# Mutating a minibinder against a Rab-24-like protein

The target is Ras-related protein Rab-24-like isoform X1 from Pteriomorphia, possibly a single domain of it: MASSGSKDGHLQLKVVLLGSAAVGKTCLVSRYVHDRFASNYQNTIGAAFVSKKIQALGKNVTLNIWDTAGSERYQSMTKMYYRGARAAILCYDVTDKSSFEKIRYWIGELQENEQFCRIYICGTKKDLIDNDPKVRAVSNDEAEVMAQDLQTCHFVTSSLTGENVDAVFQRIGEDYVKNMHSYPENQPKTNDDGDESFQLKPSSHDKASSSSCSFASCFKR

The starting binder has 84 residues: MTLEEQLRELFNKYMGDFNEDYLNYILTHLLNVEEINDWVLEELEYAFKDAYQEVFPGFSESDPEYQAGLQELYDIAKEYVESQ

Predicted starting complex, target first:
Amino acid sequence: MASSGSKDGHLQLKVVLLGSAAVGKTCLVSRYVHDRFASNYQNTIGAAFVSKKIQALGKNVTLNIWDTAGSERYQSMTKMYYRGARAAILCYDVTDKSSFEKIRYWIGELQENEQFCRIYICGTKKDLIDNDPKVRAVSNDEAEVMAQDLQTCHFVTSSLTGENVDAVFQRIGEDYVKNMHSYPENQPKTNDDGDESFQLKPSSHDKASSSSCSFASCFKR
Amino acid sequence: MTLEEQLRELFNKYMGDFNEDYLNYILTHLLNVEEINDWVLEELEYAFKDAYQEVFPGFSESDPEYQAGLQELYDIAKEYVESQ
């Protein structure tokens, strides 16, 4: 049976951006993909999808990036957008404390529903605090504590200057390659008979994995 | 007929009053891919199944209506992407 995204060492993964509308998620994606700041970028359908090919640790990797624009309507529907994601970039504005508190909701959602999704914490608008440290509303220490509790990285980026934008996505690609054999899509296909009672079909991802992270404990990553 | 119009006809045919976000997800995906591969087909199936389940909770994936709708979605997607 043909497996998606794994041919001749070519890997692909779904990456989702989550966070409040005003934190600059779309500007982050625009800067990364088009290497320019697009402060007035708008998705006419309310969500944006873009594929970007990179090299990570000697492998070709395609990042399939979803940006939901953060609208209230799409927040209620975010399960579809993060289903099957292997990376989630949780974006907050370093000058807006409420945007930081809001990403705790998405952490809970992802941990309950997507055990293979690695979380990355991204503080946006670094240029503002570089120019005036007094406008920082989210301390680096509290963001680093959150990242440490999640066993993940924290980045502070500027879509205006480009600082650290590439680093976020490059790290995602590298982490995926380092752990590629831990993901079901990259395992040898040895589907033993008699496992009909579990919902193991990749193409029919239901919210079957309730509150347990038992699969994550097998990999310890 | 545009891709959006074809998808809307499909959704109306099989689901009637459906959540537009699923149609928009599929439309956005298809407008931005270069080829139909297993990953694209899997994403289409995810979205279609979720849309269908929201209208018909507890449906069986072996339901001939569901399978026919899913196959029609695949046909629309392949024809569109191959024509680009």

The site combines the target's strand residues Gln12, Lys14, Phe49, Asn64 and Trp66 with helical Met77, Met80 and Tyr81 and loop residue Arg83. Binder helix 2 covers its hydrophobic portion: Asp21 and Tyr22 lie by target Met77, Tyr25 and Thr28 against target Trp66, and His29 across target Phe49 and Trp66. From binder helix 3, Trp39 rests on the strands, while Glu43 and Asp50 form salt bridges with target Lys14 and Arg83, respectively.

All structures and binding changes here are computational predictions, not experimental observations. Each step mutates the parent sequence, meaning the best design so far.

## E43Q and D50I

Together, E43Q and D50I are predicted to be damaging, so the parent sequence stays. The mutations remove the carboxylates that pair with target Lys14 and Arg83, and the variant cannot be placed reliably. Lost charge pairing is a plausible cause, though neither mutation is tested alone.

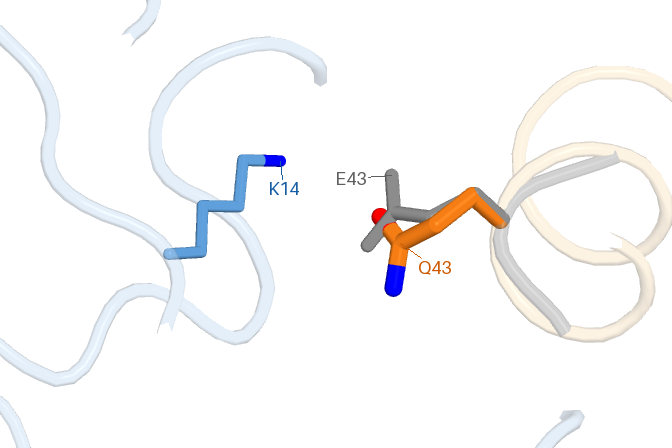
E43Q overlaid on the parent's pose near target Lys14, with the old side chain gray, the new one orange and the target blue. These views use one predicted model apiece and draw its polar contacts as dashes; a bond that most other predictions lack is treated as absent in the text.

## Y46F and D50Q

Y46F with D50Q is predicted to be tolerated, but is not kept. Binder Phe46 still touches target Arg83 and adds Met80, while binder Gln50 loses the salt bridge. The pose shifts, also separating binder Asn24 from target Ile45 and breaking the bridge to target Lys14. Apparently both bridges can go in this setting.

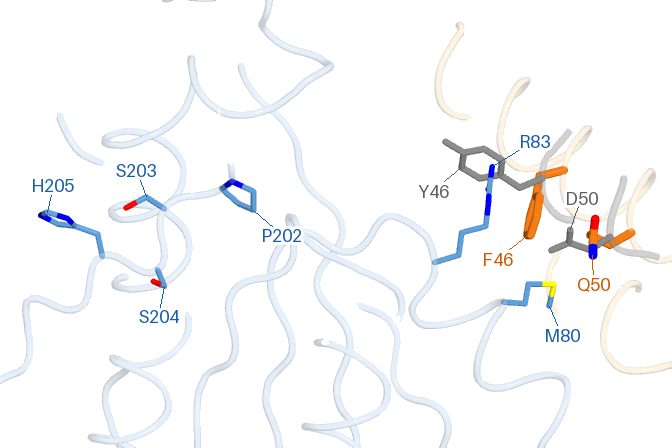
Y46F and D50Q with target Met80, Arg83 and Pro202 to His205.

## Y46D

Y46D scores level with the parent sequence, which stays. Binder Asp46 lies against target Arg83, as the tyrosine does, and a shift takes binder Tyr22 off target Met77. The ring at position 46 seems dispensable.

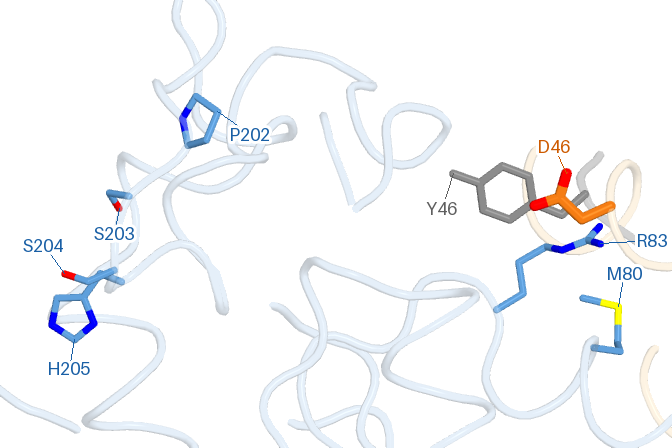
Y46D with target Met80, Arg83 and Pro202 to His205.

## Y25I

Y25I scores below the parent sequence and is dropped. Binder Tyr25 nestles among target Trp66, Met80 and Tyr81 and hydrogen-bonds to Lys14; with isoleucine, no dependable binding mode emerges. A shorter, branched side chain probably cannot replace both the broad ring and its hydroxyl.

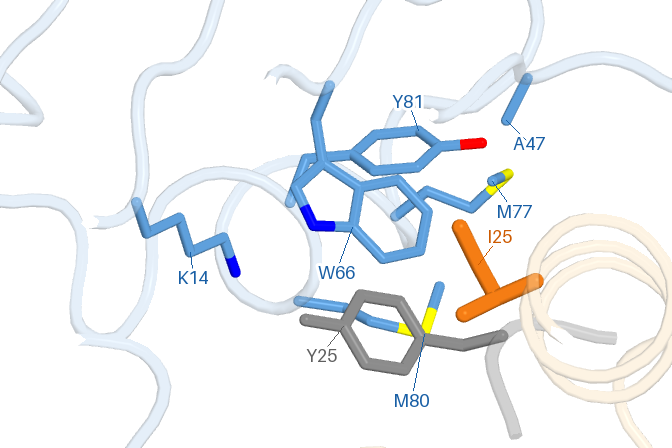
Y25I with target Lys14, Trp66, Met77, Met80 and Tyr81.

## D21L, H29W and E43W

The combination of D21L, H29W and E43W is predicted to be damaging and is discarded. In the parent sequence, Asp21 touches target Met77, His29 meets target Phe49 and Trp66, and Glu43 pairs with target Lys14. The variant's placement is too uncertain to assign contacts. Two added tryptophans may crowd the interface, but no single mutation can be blamed.

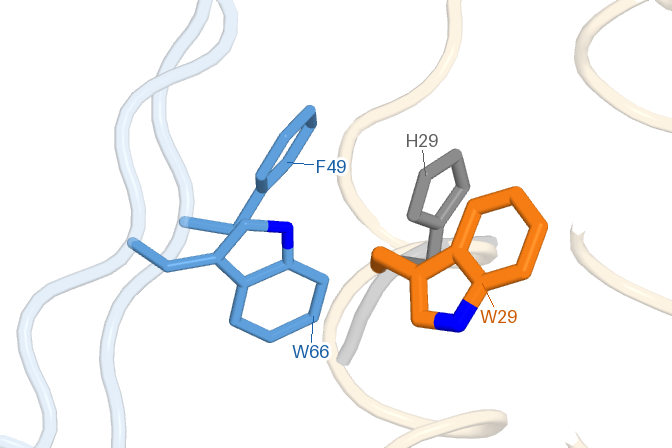
H29W overlaid on the parent's pose, with target Phe49 and Trp66.

## K49I

K49I is predicted to be tolerated, leaving the parent sequence unchanged. Binder Lys49 only grazes target Ser204, and isoleucine finds no lasting partner, so the position appears peripheral.

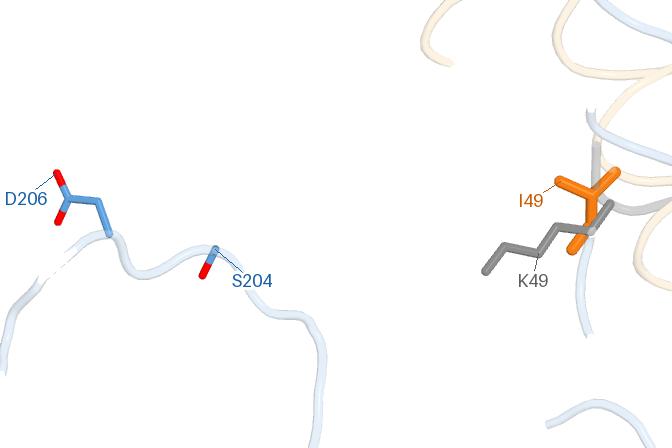
K49I with target Ser204 and Asp206.

## H29M and E42R

With H29M and E42R, the design scores far above the parent sequence and replaces it. Binder Met29 keeps histidine's partners, target Phe49 and Trp66. Binder Arg42 brushes target Glu185, whereas the glutamate has no stable contact. As the pose shifts, binder Tyr25 gains a hydrogen bond to target Trp66, and binder Trp39 reaches target Lys14.

Flexible, nonpolar methionine may fit the two aromatic rings better, and arginine may suit the nearby acid. This step cannot separate the two effects.

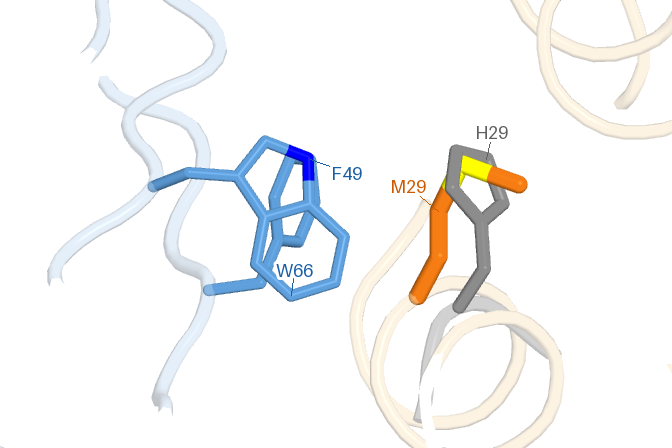
H29M with target Phe49 and Trp66.

## Y25I alongside Met29 and Arg42

On the new parent sequence, Y25I is again predicted to be damaging and is not retained. The binder adopts a different pose, with Ile25 against target Trp66, Met77 and Met80. Tyrosine's hydrogen bonds to target Lys14 and Trp66 are gone, as is its contact with Tyr81, suggesting that hydrophobic contact alone is insufficient.

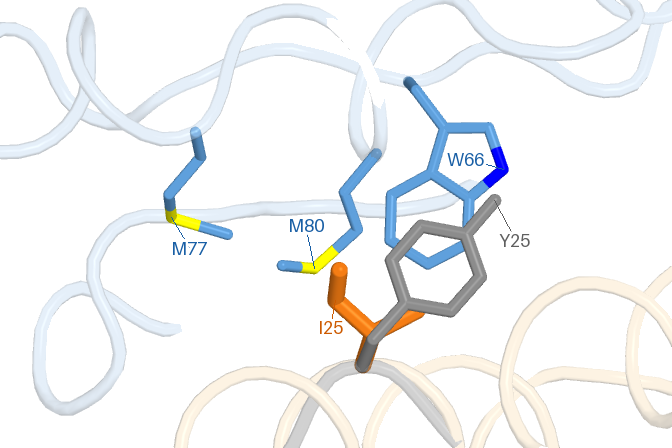
Y25I with target Trp66, Met77 and Met80, the old binder overlaid on the new pose.

## N24E and M29P

N24E plus M29P scores far below the parent sequence and is set aside. Binder residue 24 trades contact with target Ile45 for a salt bridge to Arg73 and a hydrogen bond to Tyr74. Binder Pro29 still meets target Phe49 and Trp66, but the pose moves, and binder Tyr25 gains target Met77 while losing its hydrogen bond to Trp66. Proline lacks a backbone amide hydrogen and may distort helix 2, although N24E could also contribute.

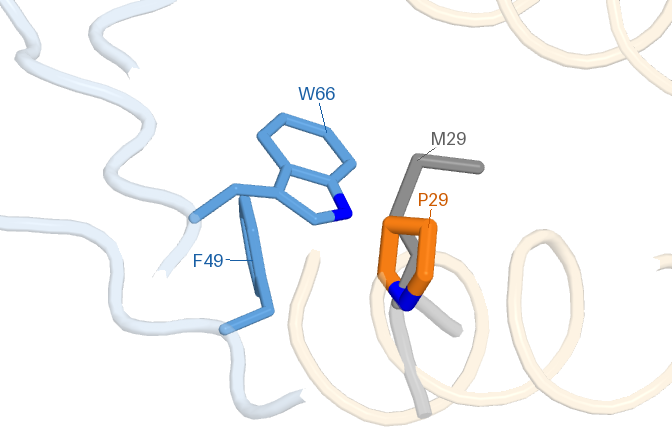
M29P with target Phe49 and Trp66.

## Y46E

Y46E is predicted to be advantageous and is carried forward. Whereas tyrosine rests against target Arg83, binder Glu46 only skims it, and binder Tyr22 leaves target Met77 as the pose shifts. These contacts do not explain the gain. Attraction to the arginine is conceivable, but aspartate brings no benefit in the earlier background, so charge alone is a doubtful explanation.

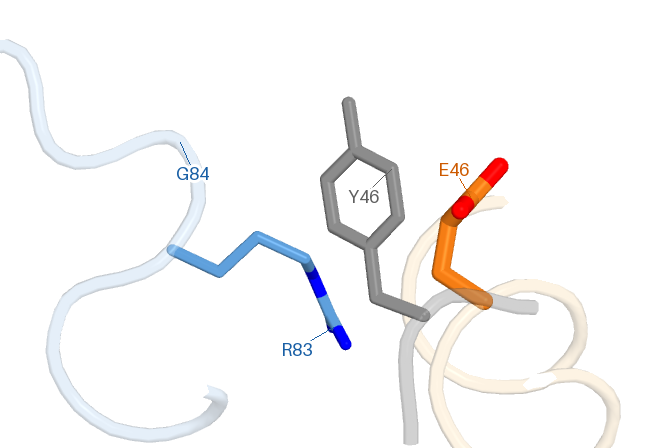
Y46E with target Arg83 and Gly84.

## Y22L, Y25D and T28V

Introducing Y22L, Y25D and T28V is predicted to be severely damaging, and the parent sequence stands. Its Tyr22 touches target Met80, its Thr28 meets target Ala48 and Trp66, and its Tyr25 combines packing with hydrogen bonds. The variant has no trustworthy pose. A carboxylate facing the hydrophobic patch is a likely culprit, given the sensitivity of position 25, but the other mutations may share the blame.

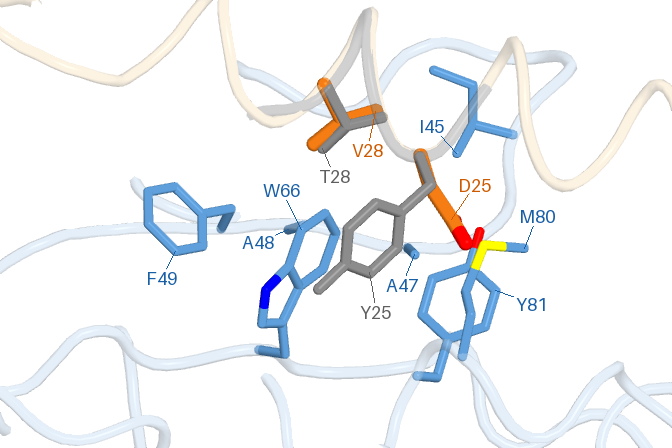
Y25D and T28V overlaid on the parent's pose, with target Ala48, Phe49, Trp66, Met80 and Tyr81.

## L31Q, D38W and W39F

The variant carrying L31Q, D38W and W39F scores above the parent sequence and takes its place. Binder residue 31 gives up a marginal contact with target Gln42. Binder Trp38 reaches target Gln12 and Glu185, where aspartate has no regular partner, and binder Phe39 preserves tryptophan's contacts with target Gln12, Lys14, Phe49 and Asn64.

The shifted pose also brings binder Arg42 near target Arg86, a potentially repulsive pairing. Added packing at position 38 may outweigh that, though the gain belongs to the three mutations together.

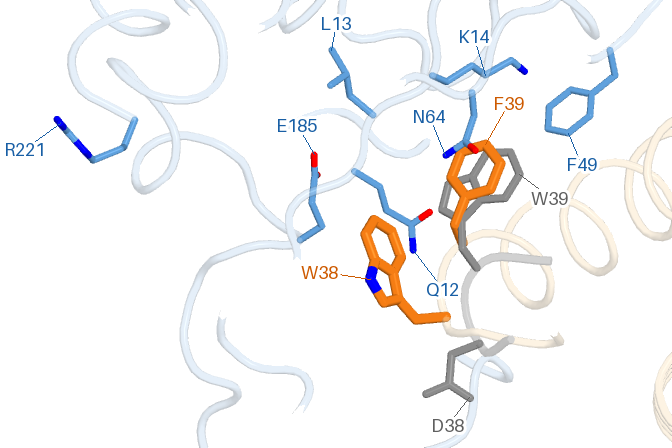
W39F and D38W with target Gln12, Lys14, Phe49, Asn64 and Glu185.

## E61L and Y74F

E61L and Y74F together are predicted to be tolerated, and are not adopted. The pose shifts, but neither binder position, in a loop and helix 4 respectively, consistently touches the target before or after mutation.

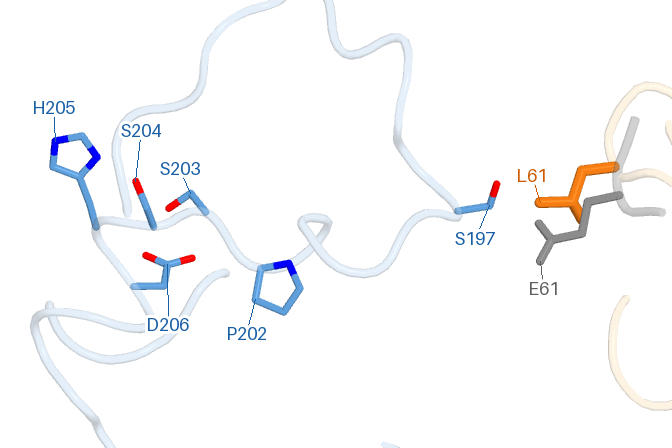
E61L with target Ser197 and Pro202 to Asp206.

## F39H

F39H scores far below the parent sequence and is rejected. In a shifted pose, binder His39 retains target Gln12 and Asn64, even hydrogen-bonding to the latter, but loses Lys14 and Phe49. The new bond apparently cannot compensate for a larger, nonpolar ring spanning the strands.

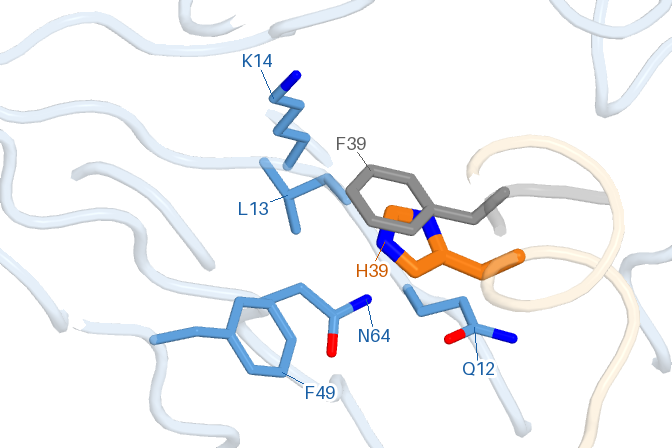
F39H with target Gln12, Leu13, Lys14, Phe49 and Asn64.

## I36V

I36V scores about the same as the parent sequence, which is retained. Although the pose moves, neither side chain at this binder loop position holds a target contact, so one methylene seems to matter little.

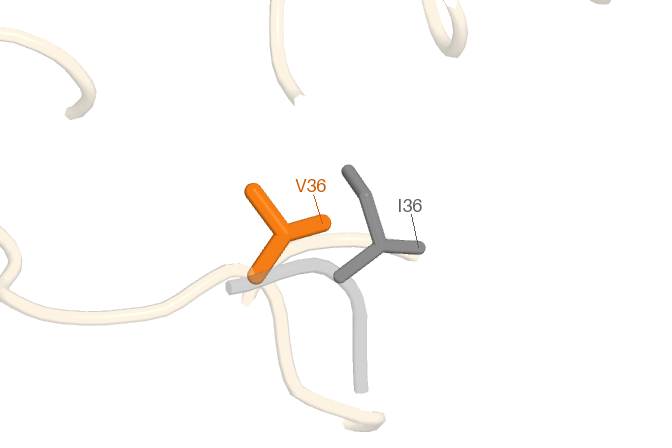
I36V, with no target residue close enough to draw.

## D21I, Y22K and A47Y

Combined, D21I, Y22K and A47Y are predicted to be strongly damaging and are not kept. Binder Ile21 still touches target Met77, and binder Lys22 keeps tyrosine's partners, target Met77 and Met80. Binder Tyr47 presses on target Trp66 and Met80, whereas alanine merely grazes Met80.

The pose shifts: binder Glu43 hydrogen-bonds to target Trp66, binder Asp50 meets target Met80, and binder Tyr25 reaches target Ala47. However, Tyr25 loses both hydrogen bonds, and binder Thr28 leaves target Trp66. Bulk at position 47 may displace helix 2, or lysine may suit the methionines poorly; this step cannot tell which.

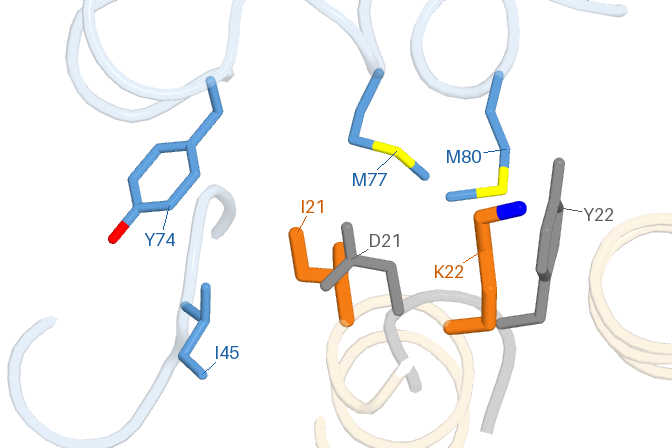
D21I and Y22K with target Ile45, Tyr74, Met77 and Met80.

## The final design: H29M, L31Q, D38W, W39F, E42R and Y46E

The best design scores far above the start and has a confidently predicted interface: MTLEEQLRELFNKYMGDFNEDYLNYILTMLQNVEEINWFVLRELEEAFKDAYQEVFPGFSESDPEYQAGLQELYDIAKEYVESQ

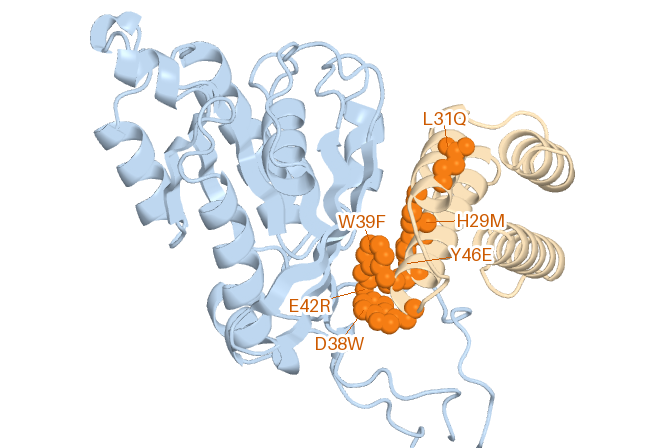
The final complex, with the target pale blue, the binder pale orange and side chains that differ from the start as orange spheres.

## What this target wants

The predictions favor two aromatic anchors on the binder. Position 25 prefers tyrosine, packing among target Trp66, Met80 and Tyr81 while hydrogen-bonding to Lys14 and Trp66. Position 39 suits phenylalanine or tryptophan, reaching across to target Lys14 and Phe49. Around them, binder Asp21 and Tyr22 cover the target's methionines, Thr28 meets target Trp66, and binder Asn32 and Val33 flank target Phe49.

Methionine at binder position 29 with arginine at 42, which ends up salt-bridged to target Glu185, is favored as a pair. Tryptophan at 38 is likewise supported only in combination. Glutamate at 46 is favored as a single mutation, for unclear reasons. Binder Glu43 and Asp50 complement target Lys14 and Arg83, though those bridges do not always appear necessary.

The predictions disfavor isoleucine at 25 and histidine at 39, along with combinations that put proline in helix 2, charge at 22 or 25, or large rings at 29, 43 or 47. A new polar contact is no assurance of better predicted binding when the anchors lose their own contacts.